Substitutions in a minibinder directed at a bacterial GCN5-related N-acetyltransferase

Target sequence: MELARKFATSFEVERKAFANSFANLLSAGDAHLSVAELENKTVGYVLGFDHFTFFANGRVAWVEEIMVLEDFRRQGIGKLLMEDFEQWASLRGSKLIALATRRASSFYQALGYDESAVYFRKRL

Starting binder sequence: MKKKKKKTAKEVLKSFYEFLIELLEEGDGDDDESIEKLFSEAMKSLPNFTLKEKDNGIFIVYSAV

Backbone model:
């Protein structure tokens, strides 16, 4: 997936730091992870979290990472993952879902998402 | 007719952990013992996860709401 792969090319992975992130993300009360597996092979996942903001009538849910292996993309896996995330966000009372993407806008537009704002980042 | 082996959420999460390590390290993860040890340690304090099987033989694993 575009965002996850760009993130990986920007940072080197360390196994101990990864294990710590894995444990912290999965134990967090505001995080949601869904993993898609087909024939004993991971083929995609979505990771996100929610939070309140000022003036919100509920939570806002953010898709942090989403990826579907290129060879599996036209089988509806991305839609299944996003539908699972949307169900979680709805049960938590979120009023909107937000994400950043470079090259998948038509996929999200087909799911009812609108373009909104520019995403900025700065390495610290 | 062969019996279908039941999958567990932990098995799916382990495969996912290994998949991410290999994807992020771009295939330099030949040390399975290090991965197994770190995964086992990470799973010690994690909540239970739910496994769903979708119509196309796709499994979805997620933390309980």

The site on the acetyltransferase comprised a helix carrying R15, F18, F22 and L26, and a neighbouring sheet carrying L33, V35, E37 and Y45. The 65-residue binder met it with two helices, several loops and a strand. All structures and effects came from computation, not experiment. Each design was built on and compared with the best so far, termed the reference.

The first design, F16I/L24F/P47N, replaced F16, which lay against target F22, L33, V35 and Y45, along with L24 (against target V13 and F18) and P47 (against target S27). It was predicted to bind less strongly than the starting reference. No reliable complex emerged, leaving the responsible substitution unidentified.

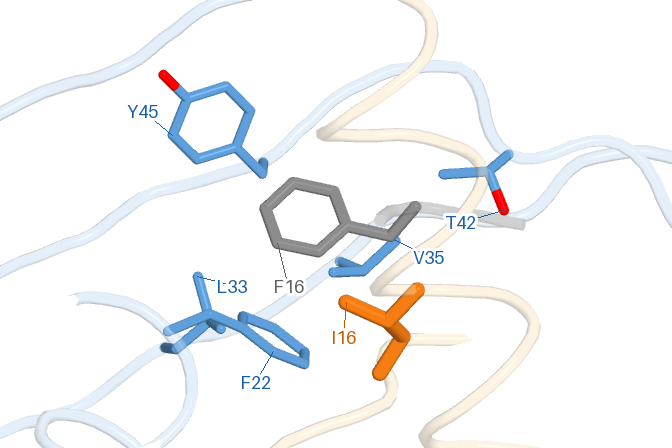
F16I beside target F22, L33, V35 and Y45, with the old side chain gray, the new one orange and target residues blue. The close-ups each come from a single predicted structure, whose polar contacts are dashed; the text counts only contacts that most of the models share.

K7I replaced a lysine that formed a salt bridge with target E37 and a hydrogen bond with target N40. Computed binding was about equivalent, and the reference stood. Isoleucine only grazed both residues, suggesting that these polar links were dispensable or offset by new contacts elsewhere.

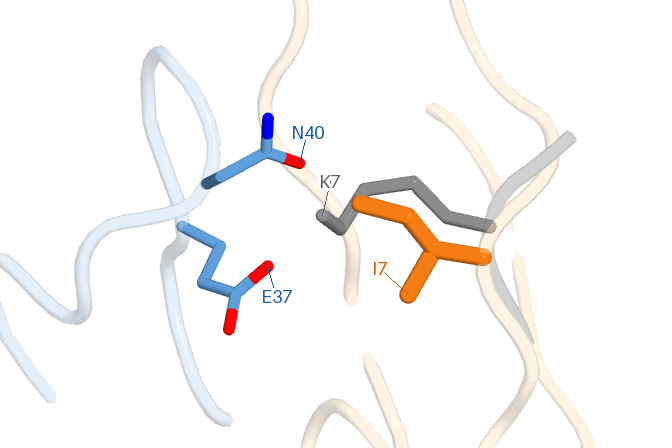
K7I beside target E37 and N40.

L38D/L46P changed one leucine touching target R15 and A19 and another covering target F22, A23, L26 and S27. The variant differed little in predicted binding and was not retained. Binder D38 still reached target A19, whereas P46 disengaged. New contacts from the first binder helix may have compensated.

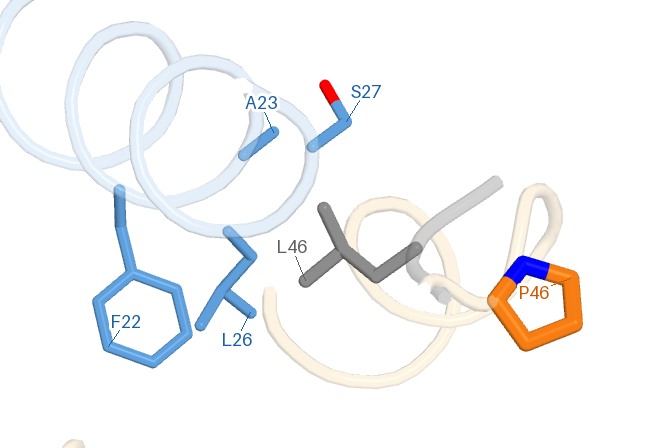
L46P beside target F22, A23, L26 and S27.

F16L/F59Y altered F16 in its hydrophobic pocket and F59, whose backbone bonded to target E37. Modelled binding was about as tight as before, and the reference was unchanged. Binder L16 lost target F22, which binder L13 picked up, perhaps evening the balance. The backbone of Y59 paired with target V35.

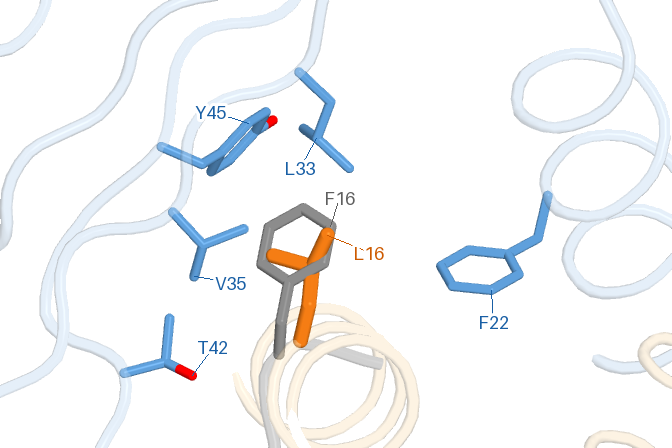
F16L beside target F22, L33, V35 and Y45.

Y62F removed the hydroxyl from a strand residue resting against target H32. It was not expected to alter affinity appreciably and was set aside. The ring now only brushed target H32 and L33, so the original contact probably contributed little.

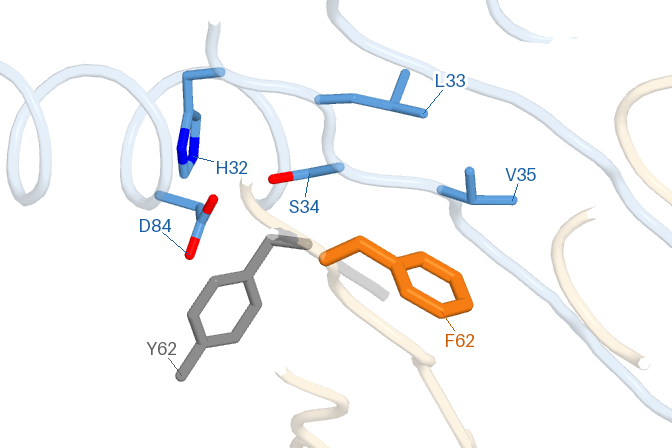
Y62F beside target H32, L33, S34, V35 and D84.

F16L/Y17F/S34E combined the pocket leucine with changes to Y17, which touched target F18, A19 and F22, and binder S34, which scarcely reached target R15. Predicted binding was stronger, and this design became the reference. L16 contacted target F22, L33 and Y45, F17 kept the tyrosine's partners, and E34 formed a salt bridge with target R15. Binder K54 also paired with target D84. The new charge pairs or the less polar ring could have helped, but no substitution was isolated.

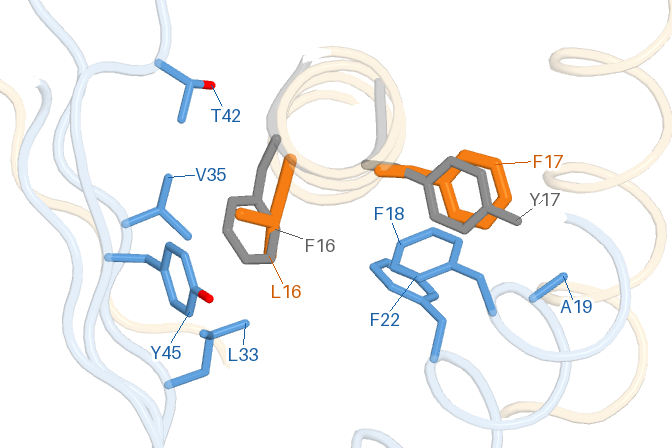
F16L and Y17F beside target F18, A19, F22, L33 and Y45.

L16R/F19T/E25S replaced the pocket leucine, a ring lying against target T42, Y45 and L69, and a glutamate paired with target R15. Computed binding was far worse, with no dependable model of the complex. Placing a charge among hydrophobic residues was a plausible cause, although an aromatic contact and a salt bridge were removed too.

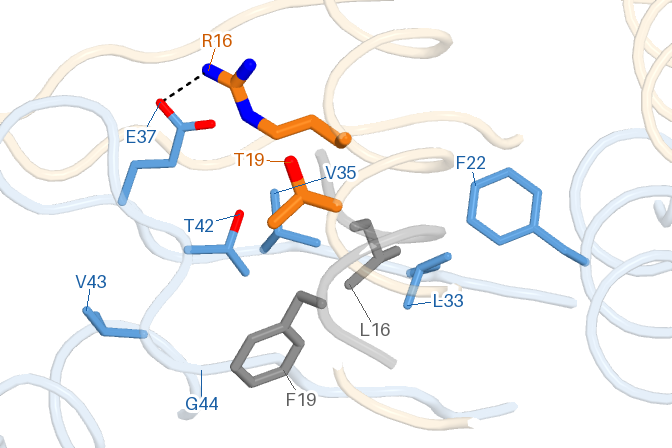
L16R and F19T beside target F22, L33, V35 and T42.

L20F enlarged a side chain in the first helix that met target F18 and Y45. The variant was a weaker predicted binder than the reference. Phenylalanine kept both partners, but binder L23 lost target M67 and binder I35 lost target R15, suggesting that the extra bulk disturbed the fit elsewhere.

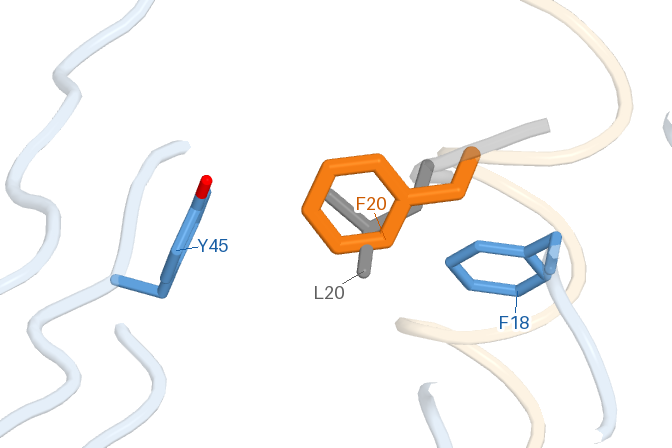
L20F beside target F18 and Y45.

L16M changed only the leucine adjoining target F22, L33 and Y45. Modelled binding was far looser, and the binder could not be placed reliably. Because methionine is also hydrophobic, the pocket apparently depended on shape as well, perhaps disfavouring a flexible, unbranched chain.

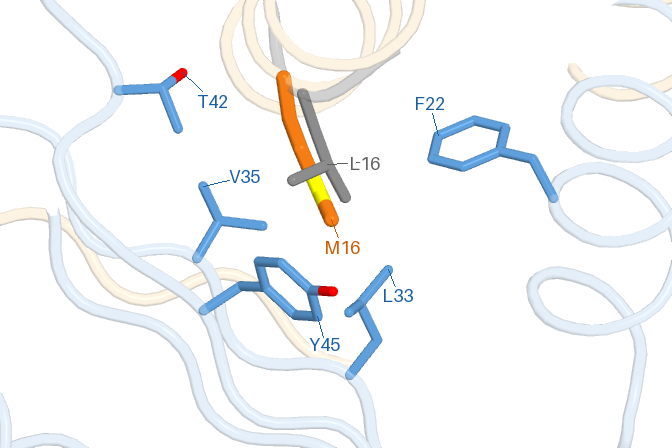
L16M beside target F22, L33, V35 and Y45.

F19Y/K54M/I58M altered F19 (against target T42, Y45 and L69), K54 (paired with target D84) and I58 (against target A36 and L80). The variant was predicted to associate less readily than the reference. Y19 lost target Y45 and M54 lost the salt bridge, while M58 added target I77. Either loss may have mattered, as may the separation of binder E34 from target R15.

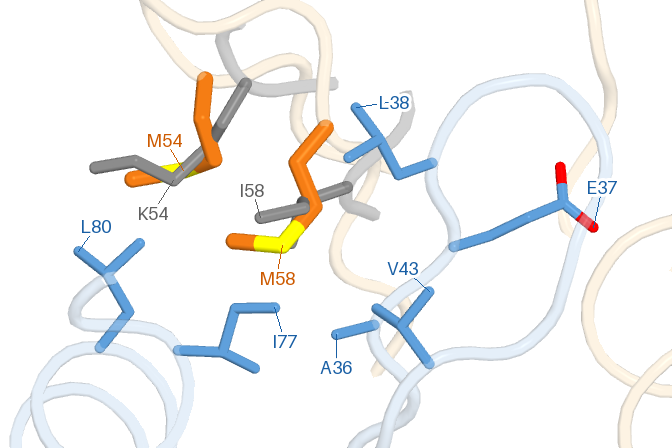
I58M and K54M beside target A36, I77 and L80, with the old binder laid onto the new pose.

E26P/D30V replaced two acidic loop residues in marginal contact with target E2 and R15, respectively. Expected affinity was about the same, and neither substitution was kept. P26 had no lasting partner, while V30 leaned against target R15 and binder I35 left it, possibly an even trade.

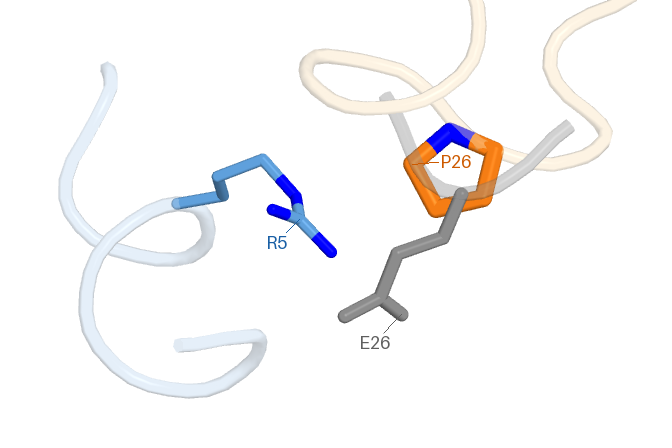
E26P with target R5.

V12L/D31A/F59D changed V12, which touched target V35, D31, which grazed target R15, and F59, which lay against target E37 and bonded to the backbone of target V35. The variant was predicted to bind less strongly. L12 added target E37 and A31 made no stable contact, while D59 brought a negative charge close to that same E37. Repulsion may explain why the backbone bonds from binder G57 and V61 disappeared.

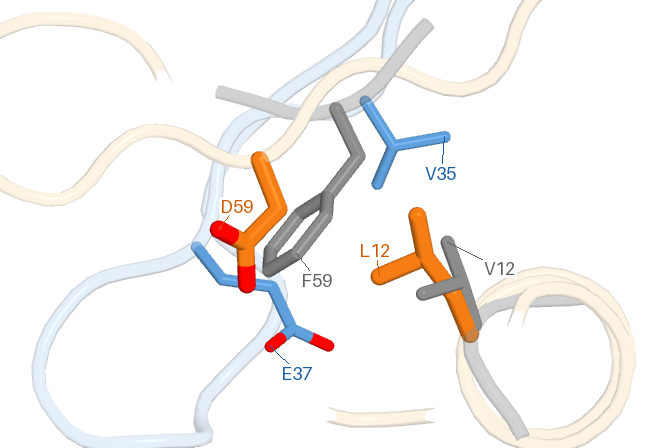
F59D and V12L beside target V35 and E37.

E34D/S63T shortened an acidic partner of target R15 and changed a strand serine that had no persistent target contact. Computed binding was better, making this the reference. D34 kept the salt bridge despite lying near the like charge of target E12, and T63 remained unengaged. Threonine generally suits strands, but the contacts did not explain the gain.

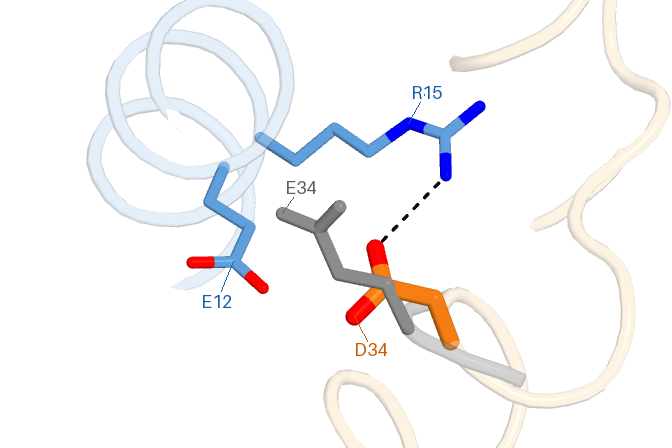
E34D beside target E12 and R15.

I21Y/E25S/L46W replaced I21 (against target F18), E25 (paired with target R15) and L46 (against target A23, L26 and S27). The result was a far weaker predicted binder. Y21 touched target R15 and F18, S25 lost the salt bridge, and W46 found no stable partner. The binder shifted and lost backbone bonds to target V35 and E37, perhaps through both added bulk and lost charge.

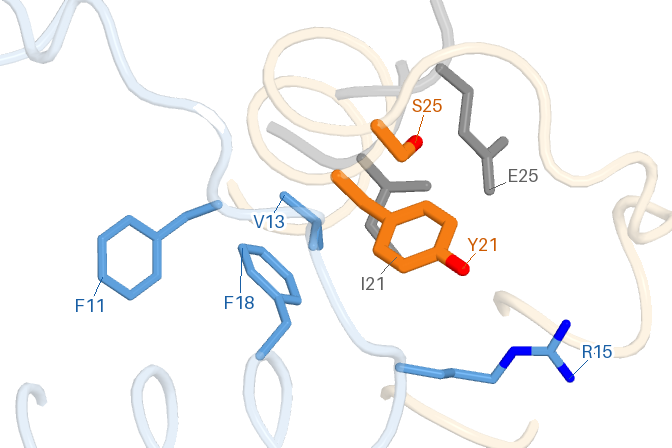
I21Y and E25S beside target F11, V13, R15 and F18.

E25Y replaced the same partner of target R15 on its own. Modelled binding was looser than that of the reference. Tyrosine touched target E14 and hydrogen-bonded to its backbone, which apparently did not make up for the salt bridge.

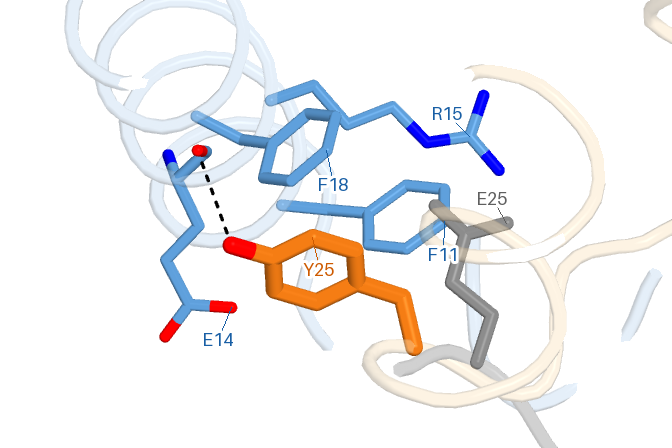
E25Y beside target F11, E14, R15 and F18.

A64I enlarged a strand residue near the binder's C terminus that had no consistent target contact. The variant was predicted to associate more readily and became the reference. I64 lay against target L33 and formed a backbone hydrogen bond with it. The binder shifted, so that its Y62 and I60 paired with the backbones of target V35 and E37, while its I58 left target A36 and L80. A hydrophobic, β-branched residue probably stabilised this new strand register.

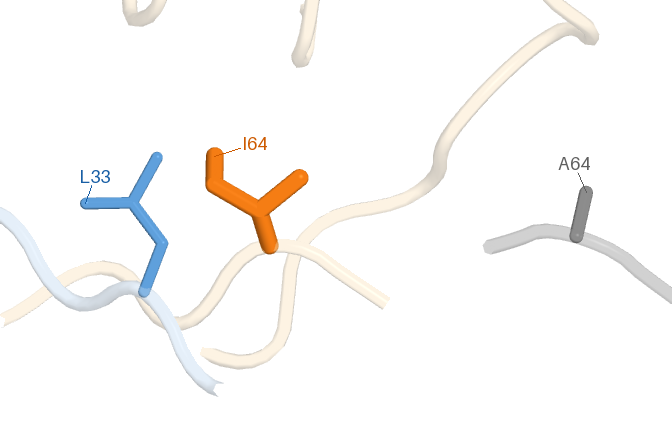
A64I beside target L33, with the old binder laid onto the new pose.

The best design overall carried F16L/Y17F/S34D/S63T/A64I. Its predicted binding was far better than that of the starting binder, and its interface was modelled with confidence.

Final binder sequence: MKKKKKKTAKEVLKSLFEFLIELLEEGDGDDDEDIEKLFSEAMKSLPNFTLKEKDNGIFIVYTIV

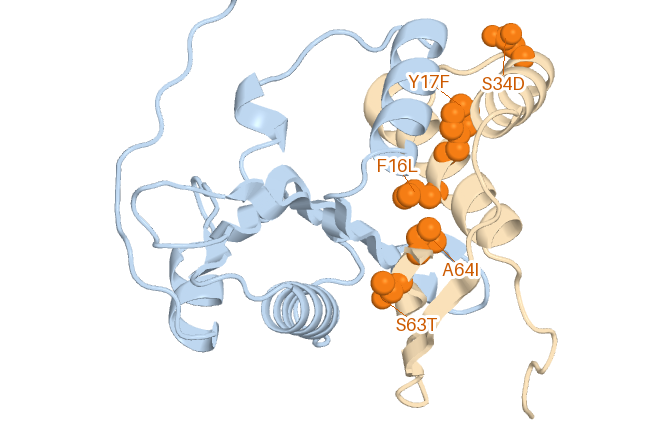
The final complex, with the target pale blue, the binder pale orange and side chains that differ from the start as orange spheres.

The predictions favoured a hydrophobic helical face, formed by binder L13, L16, F17, F19, L20 and I21, over target F18, F22, L33, V35 and Y45. Leucine or phenylalanine suited position 16, and leucine suited position 20. They also favoured glutamate at binder position 25, facing target R15. An acid at position 34 accompanied two gains, although its salt bridge was absent from the final model. Along target L33 to E37, they favoured a paired binder strand with isoleucine at position 64.

Methionine at binder position 16, phenylalanine at 20 and tyrosine at 25 were each disfavoured alone. Combined substitutions argued more tentatively against a charge in the hydrophobic pocket, a more polar residue at 19, large aromatics at 21 and 46, and an acid at 59 beside target E37.